Design review of a minibinder against ribosome maturation factor RimM

The target is RimM from Thermodesulfobacteriales, possibly a single domain of it: MAVGKITRPHGLKGEVRVLPFLSNRELLKELPRFFLQKEGEEILIPISVREAPGGRDFLFRFEGIEDVEIAEGLRGRVLYAEVSDFPELEEGEFYYFQIEDLPVKTEAGEILGRVKGVMPVGPYDLLEVETKEGQSFYLPMVEEVILEINLDEGYVLVRPTPGLIESQI

The starting binder has 73 residues: PTEVEFEGFTFDLEDFEPVPLPEDEDGNRILLYPIYDEETDYAFILNVREELDEDGNPDYELLQGVLFDYSQQ

Structure prediction before any mutation:
């Protein structure tokens, strides 16, 4: 799966700036390898990572990428990771990519839309739901609102606080 | 005023970053403020309308507020 993009070289020693494609961007720091193709064997092995100035992107060093001239050859490349390389989670935890595009339904069975993504907001997250009309609304990812995330059946069961959706759309 | 009150708490919305929503029919900004209070472990979601006064300063109206006790998550 695509997890980020190399946007440009940073400095002269082979660092590259990586734009994360994951809602949980810190996950990029834990991946043992990246692929340069969706289906292929060309691999980059990270040897260091740090936060880029501005706070959203990362600066990576990779094995064999030792100077800016080599790093320039990576500009614009998409980084892919295998799901099997993602760290194992505790019971009841999930990666945000696992729920993307899942239908969001109420206890009554009404389909509200599909998960567009998860927005971290400090110690809690917002679930972004896109309706079939293309409108988005946000739900807090708390036990009172997100009743069940069922990856086996492929849905997110919700109980929206009265008025919360209506005030957004 | 840049402050809104909800459930006995007062929030100065200039201290927080909103999630912008589509404007209302009159072109006023609609903003969602997710807020966490470390002292109480309360999480808030405040949905407000932003109108500009005659001097161009923001004036916020609370449309909906929700409080959650985050410690139960």
């Amino acid at each position: 799966m695509a997890v980020g993009k190399i946007t440009r070289p940073h400095g002269l020693k082979g660092e590259v700036r990586v734009l994360p494609f994951l809602s949980n961007r810190e996950l990029l720091k834990e991946l043992p390898r990246f692929f340069l193709q969706k289906e292929g064997e060309e691999i980059l092995i990270p040897i260091s990572v740090r936060e880029a100035p501005g706070g959203r992107d990362f600066l990576f060093r990779f094995e064999g990428i030792e100077d800016v001239e080599i790093a320039e050859g990576l500009r614009g490349r998409v980084l892919y990771a295998e799901v099997s390389d993602f760290p194992e989670l505790e019971e009841g935890e999930f990666y945000y990519f696992q729920i993307e595009d899942l239908p969001v339904k109420t206890e009554a069975g009404e389909i509200l839309g599909r998960v567009k993504g998860v927005m971290p907001v400090g110690p809690y997250d917002l679930l972004e739901v896109e309706t079939k009309e293309g409108q988005s609304f946000y739900l807090p990812m708390v036990e009172e609102v997100i009743l069940e995330i069922n990856l086996d059946e492929g849905y997110v069961l919700v109980r929206p606080t009265p008025g919360l959706i209506e005030s957004q759309i | 005023p840049t402050e809104v009150e909800f459930e006995g708490f007062t929030f100065d919305l200039e201290d927080f970053e909103p999630v912008p929503l589509p404007e209302d029919e009159d072109g006023n900004r609609i903003l969602l403020y997710p807020i966490y209070d470390e002292e109480t472990d309360y999480a808030f979601i405040l949905n407000v309308r932003e109108e500009l006064d005659e001097d161009g300063n923001p004036d916020y109206e609370l449309l909906q507020g929700v409080l959650f006790d985050y410690s139960q998550q």

Residues numbered above 100 here belong to the target, and the rest to the binder. The site is largely nonpolar, with Met119, Leu126, Tyr138 and Pro140 on strands, loops carrying Tyr124, Val142 and Pro162, and a helix bearing Ser167 and Gln168. The binder meets it mainly with strands, and its Ile35 and Phe44 make backbone hydrogen bonds to target Tyr124.

All structures and binding effects described here are computed rather than measured. Each mutant is made from and compared with the baseline, the best design so far.

Mutant 1 has asparagine in place of Val19 and tryptophan in place of Phe68. Val19 rests on target Tyr138, while Phe68 covers Pro140, Val142, Glu144 and Val145. The prediction is essentially unchanged, and the starting design remains the baseline. The binder sits differently, with Asn19 grazing Met119 and Trp68 against Leu126, Pro140 and Leu164. The larger ring's new contacts may offset those given up.

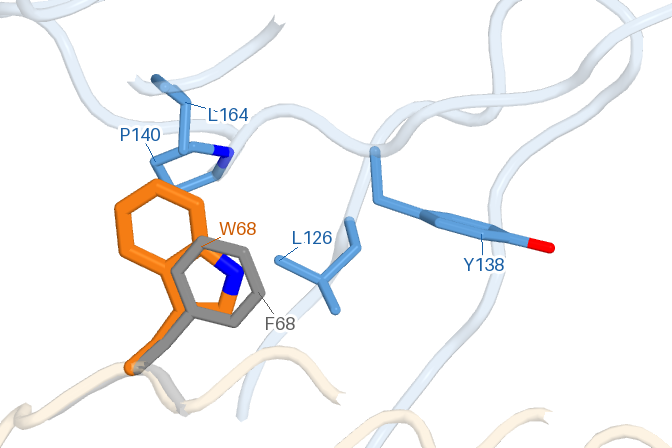
Tryptophan (orange) in place of Phe68 (gray) near target Leu126, Tyr138, Pro140 and Leu164 (blue), with the old binder overlaid on the new pose. Throughout, dashed lines are the polar contacts of just the one model drawn; only those that persist from model to model count as bonds in the text.

Mutant 2 has arginine in place of Pro22, a strand residue that only brushes target Gln168. The result is a predicted gain, and Arg22 enters the baseline. It lies against Ile169 and hydrogen-bonds to that residue's backbone, so the benefit probably comes from reaching a part of the target that proline cannot.

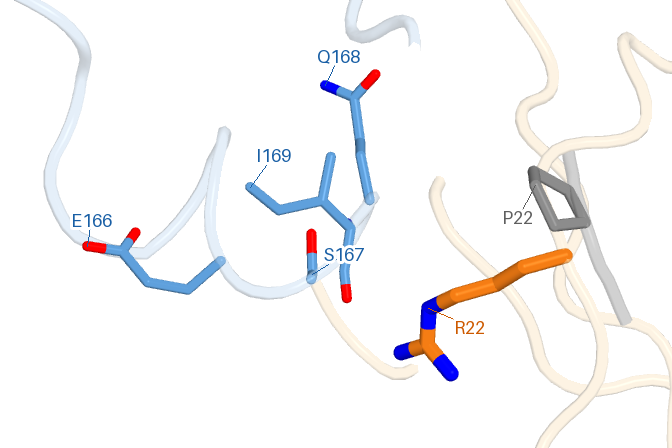
Arginine in place of Pro22, near target Glu166, Ser167, Gln168 and Ile169.

Mutant 3 combines histidine in place of Leu21, which touches target Tyr138 and Gln168, with isoleucine in place of Ala43, which touches Tyr124. The calculation shows no clear preference, so the baseline stays. In a shifted pose, His21 meets Gln135 and hydrogen-bonds to the Gln168 backbone, while Ile43 spans Val121, Tyr124 and Leu126. Arg22 lets go of Ile169, suggesting that extra loop contact is paid for elsewhere.

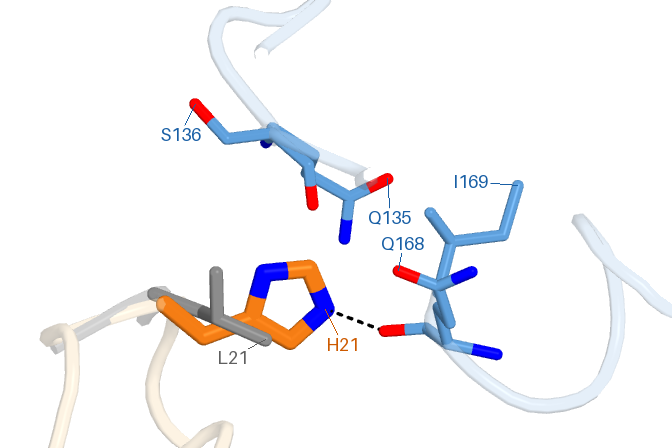
Histidine in place of Leu21, overlaid near target Gln135, Ser136, Gln168 and Ile169.

Mutant 4 has threonine in place of Asn47, a strand residue that touches and hydrogen-bonds to target Ser167. It outperforms the baseline in silico and replaces it. Thr47 keeps both interactions, binder Ile45 gains contact with Tyr124, and Gln64 with Ser167. The Ile35 backbone bond to Tyr124, seen in the starting design, returns. Threonine suits strands and may steady the sheet.

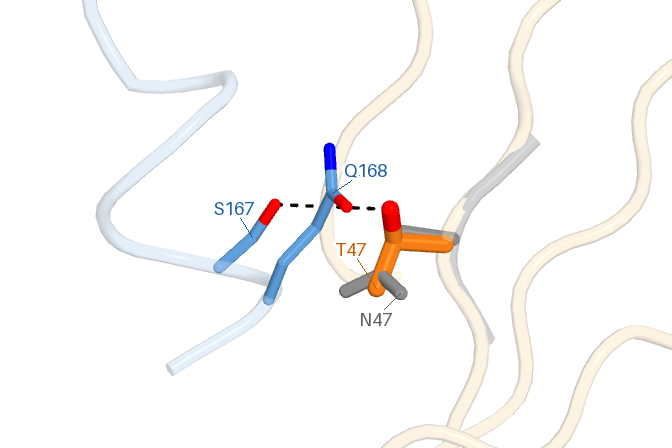
Threonine in place of Asn47, beside target Ser167 and Gln168.

Mutant 5 has threonine in place of Leu32, which reaches from its strand to target Tyr138 and Gln168. Predicted binding is about level, and the mutation is not kept. Thr32 makes only glancing contact with Met119 and Tyr138, and the binder adopts another pose, which may compensate for the missing leucine.

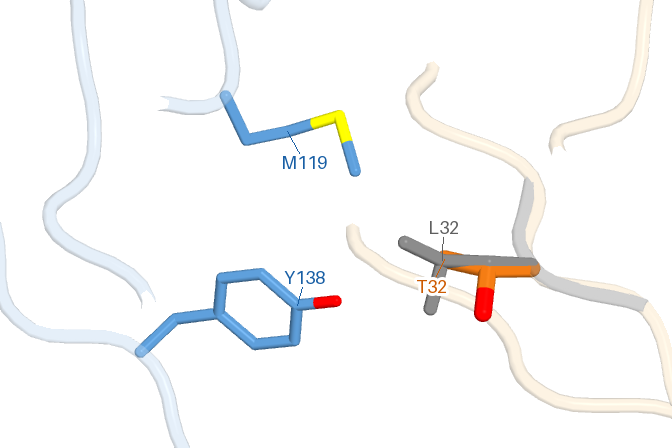
Threonine in place of Leu32, overlaid near target Met119 and Tyr138.

Mutant 6 has phenylalanine in place of Pro34, a strand residue nestled against target Val121 and Leu126. A large predicted loss follows, leaving the baseline as it is. Phe34 touches both residues plus Tyr124, but Ile35 and Phe44 lose their backbone bonds to Tyr124, and Ala43 loses contact with it. The bulky ring probably wedges the backbones apart.

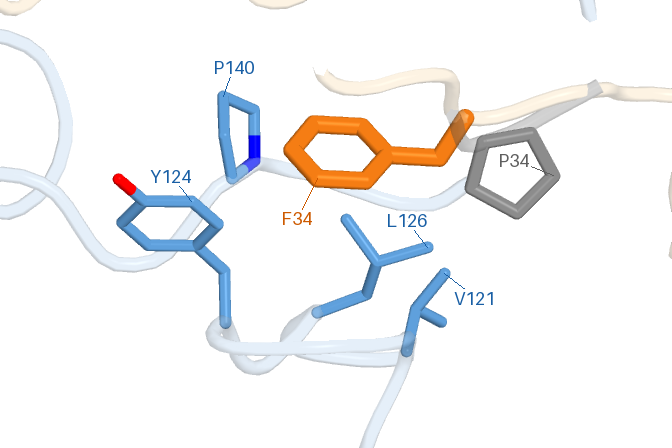
Phenylalanine in place of Pro34, among target Val121, Tyr124, Leu126 and Pro140.

Mutant 7 has phenylalanine in place of Leu21, the strand residue lying on target Tyr138 and Gln168. It is strongly disfavored by the calculation and is dropped. Phe21 retains only Gln168, and binder Tyr36 parts from Tyr124. A rigid ring apparently fits beside Tyr138 less well than leucine does, although both are hydrophobic.

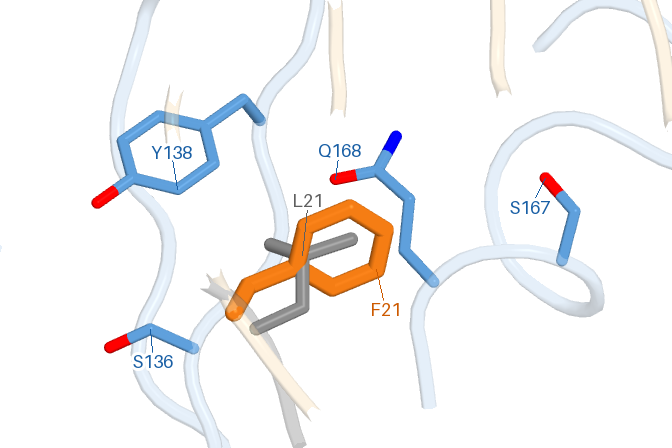
Phenylalanine in place of Leu21, near target Ser136, Tyr138, Ser167 and Gln168.

Mutant 8 has isoleucine in place of Leu32, another partner of target Tyr138 and Gln168. It underperforms in silico, so leucine stays. Ile32 touches the same residues, and binder Gln64 even adds a hydrogen bond to the Gly163 backbone. The contacts do not explain the loss, though branching nearer the backbone may alter the fit.

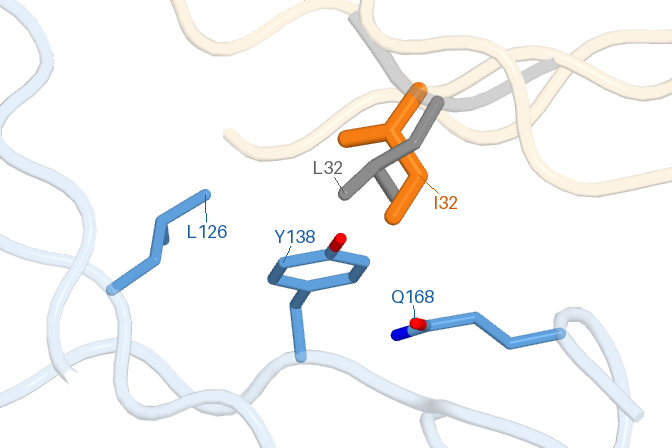
Isoleucine in place of Leu32, near target Leu126, Tyr138 and Gln168.

Mutant 9 pairs serine in place of Leu21 with leucine in place of Ile45. Leu21 contacts target Tyr138 and Gln168, and Ile45 bridges Tyr124 and Pro140. The pair brings a predicted loss and is set aside. Ser21 scarcely reaches Ser136 and Gln168, Leu45 trades Tyr124 for Leu126, and the Ile35 backbone bond disappears. Thinner packing at either target tyrosine could be responsible.

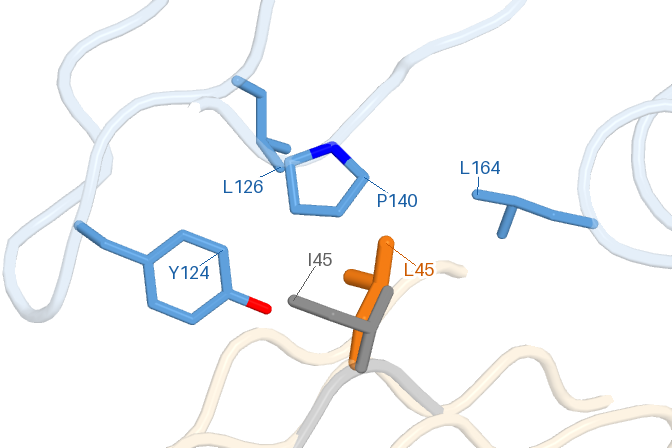
Leucine in place of Ile45, overlaid near target Tyr124, Leu126, Pro140 and Leu164.

Mutant 10 has arginine in place of Tyr36, a strand residue leaning on target Pro123 and Tyr124. The calculation disfavors it, and the baseline holds. Arg36 hardly meets Pro123, while Tyr124 loses its Ile35 backbone bond and Ile45 contact. Despite some new contacts elsewhere, a flexible, charged side chain seems to support this loop less well than a flat ring.

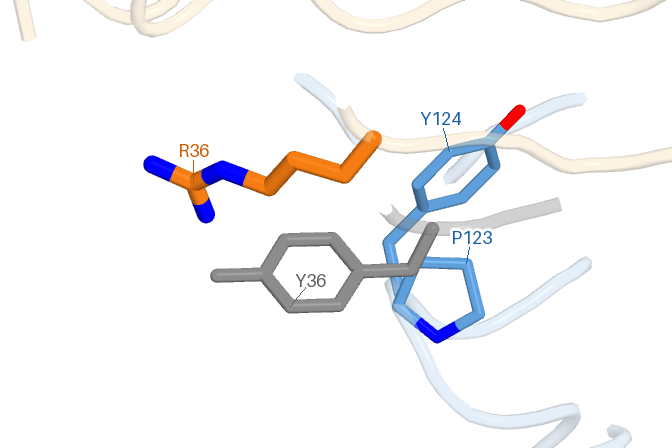
Arginine in place of Tyr36, beside target Pro123 and Tyr124.

Mutant 11 has alanine in place of Leu32, which meets target Tyr138 and Gln168, and tyrosine in place of Phe68, which covers Pro140, Val142, Glu144 and Val145. It underperforms in silico and is not carried forward. Ala32 touches only Met119 and Tyr68 only Pro140, and the Ile35 backbone bond is lost. Reduced bulk at 32 or an awkward hydroxyl at 68 may be the cause, but the two cannot be separated.

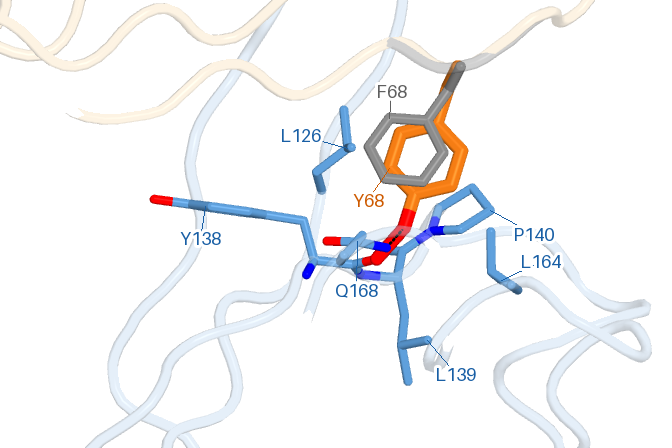
Tyrosine in place of Phe68, overlaid near target Leu126, Tyr138, Pro140 and Leu164.

Mutant 12 has tyrosine in place of Gln64 and leucine in place of Tyr70. Gln64, on a strand, touches target Gly163 and Ser167 and hydrogen-bonds to the Pro162 backbone. Tyr70, in a loop, touches Pro123 and Tyr124 and bonds to the Pro123 backbone. The pair is favored by the calculation and joins the baseline. Tyr64 keeps glutamine's interactions while also touching Leu164 and bonding to its backbone, and Leu70 turns to Val142. Arg22 loses its hydrogen bond to Ile169 but stays in contact. Broader nonpolar coverage may explain the gain, though neither mutation can be credited alone.

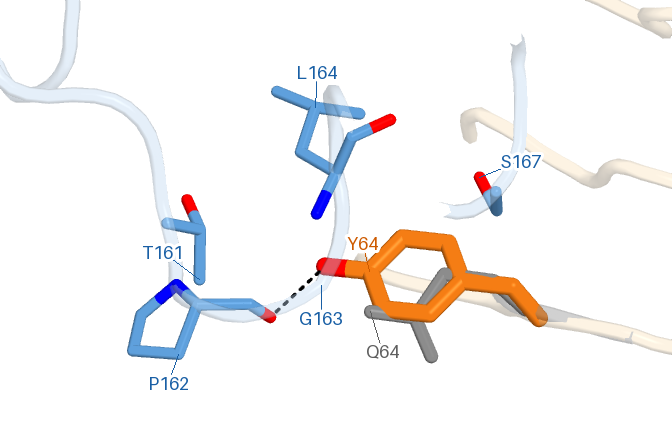
Tyrosine in place of Gln64, near target Thr161, Pro162, Gly163, Leu164 and Ser167.

Mutant 13 has leucine in place of Gln72, a loop residue with no lasting hold on the target. The computed outcome is neutral, and Gln72 stays. Leu72 likewise finds no stable partner, so its hydrophobic surface probably has nothing to cover.

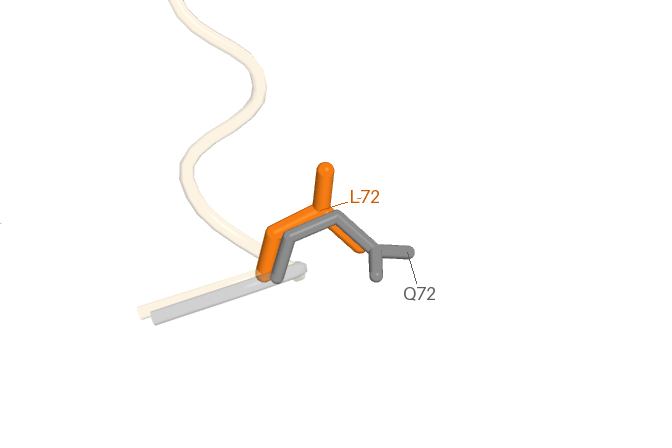
Leucine in place of Gln72, with no target residue close enough to draw.

Mutant 14 has aspartate in place of Pro34, which now touches target Val121, Tyr124 and Leu126. This gives a predicted loss, and proline is retained. Asp34 misses Val121, binder Leu32 parts from Tyr138, and Gln73 loses a hydrogen bond to Glu144. Placing a charge against this nonpolar patch is probably costly.

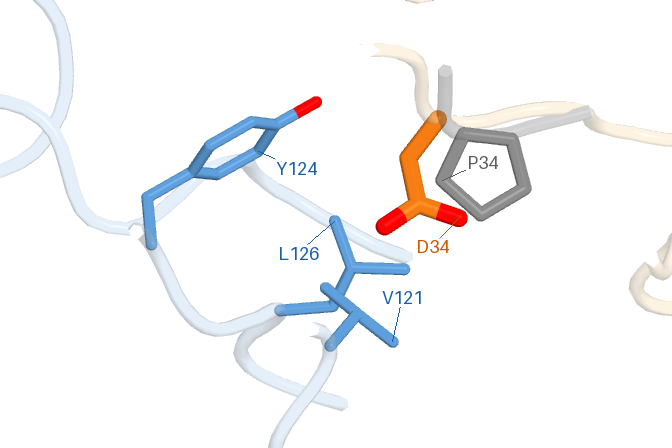
Aspartate in place of Pro34, among target Val121, Tyr124 and Leu126.

Mutant 15 has glutamate in place of Arg22, which rests on target Ile169, and arginine in place of Leu32, which contacts Tyr138 and Gln168. It underperforms by a wide margin in silico, and neither mutation is kept. The pose changes and Glu22 has no consistent partner. Arg32 touches Met119 and Tyr138, hydrogen-bonds to the latter and forms a salt bridge with Glu128. These polar interactions apparently fail to repay the lost packing, though either mutation could be responsible.

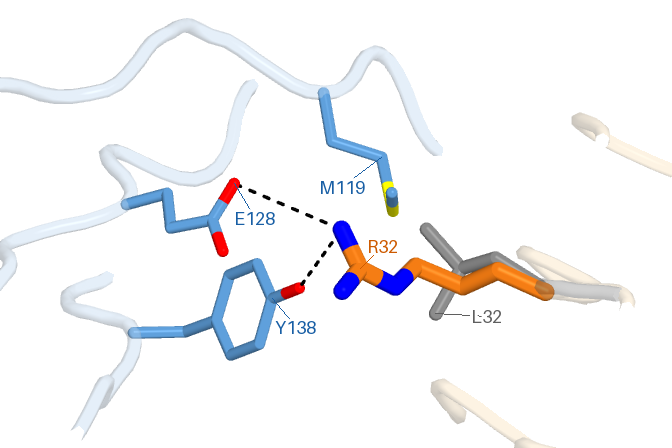
Arginine in place of Leu32, overlaid near target Met119, Glu128 and Tyr138.

The best design is mutant 12, which carries Arg22, Thr47, Tyr64 and Leu70 and shows a large predicted gain over the start, with a confidently modelled interface: PTEVEFEGFTFDLEDFEPVPLREDEDGNRILLYPIYDEETDYAFILTVREELDEDGNPDYELLYGVLFDLSQQ

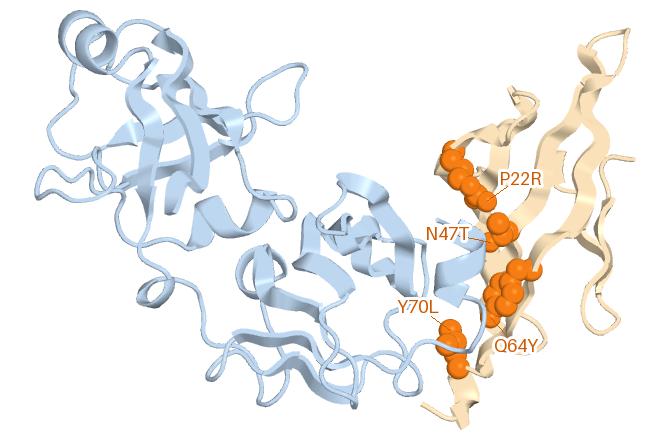
The final complex, with the target pale blue, the binder pale orange and side chains that differ from the start as orange spheres.

The predictions favor a binder that holds target Tyr124 through backbone hydrogen bonds from positions 35 and 44, supported by a compact, uncharged proline at 34 and a tyrosine ring at 36. Leucines at 21 and 32 cover target Tyr138 and Gln168, while Ile45 and Phe68 cover Pro140. Alternatives tried at those positions at best break even, and only in an altered pose. Near the target's terminal helix, the calculation prefers a long arginine at 22 and a hydrogen-bonding threonine at 47. It also favors tyrosine at 64 together with leucine at 70, which lies against target Val142.

The predictions argue against phenylalanine at 21 or 34, aspartate at 34, arginine at 36 and even the conservative isoleucine at 32. On this largely nonpolar site, they favor extending contact at the rim while preserving the central fit, rather than adding bulk or charge in the middle.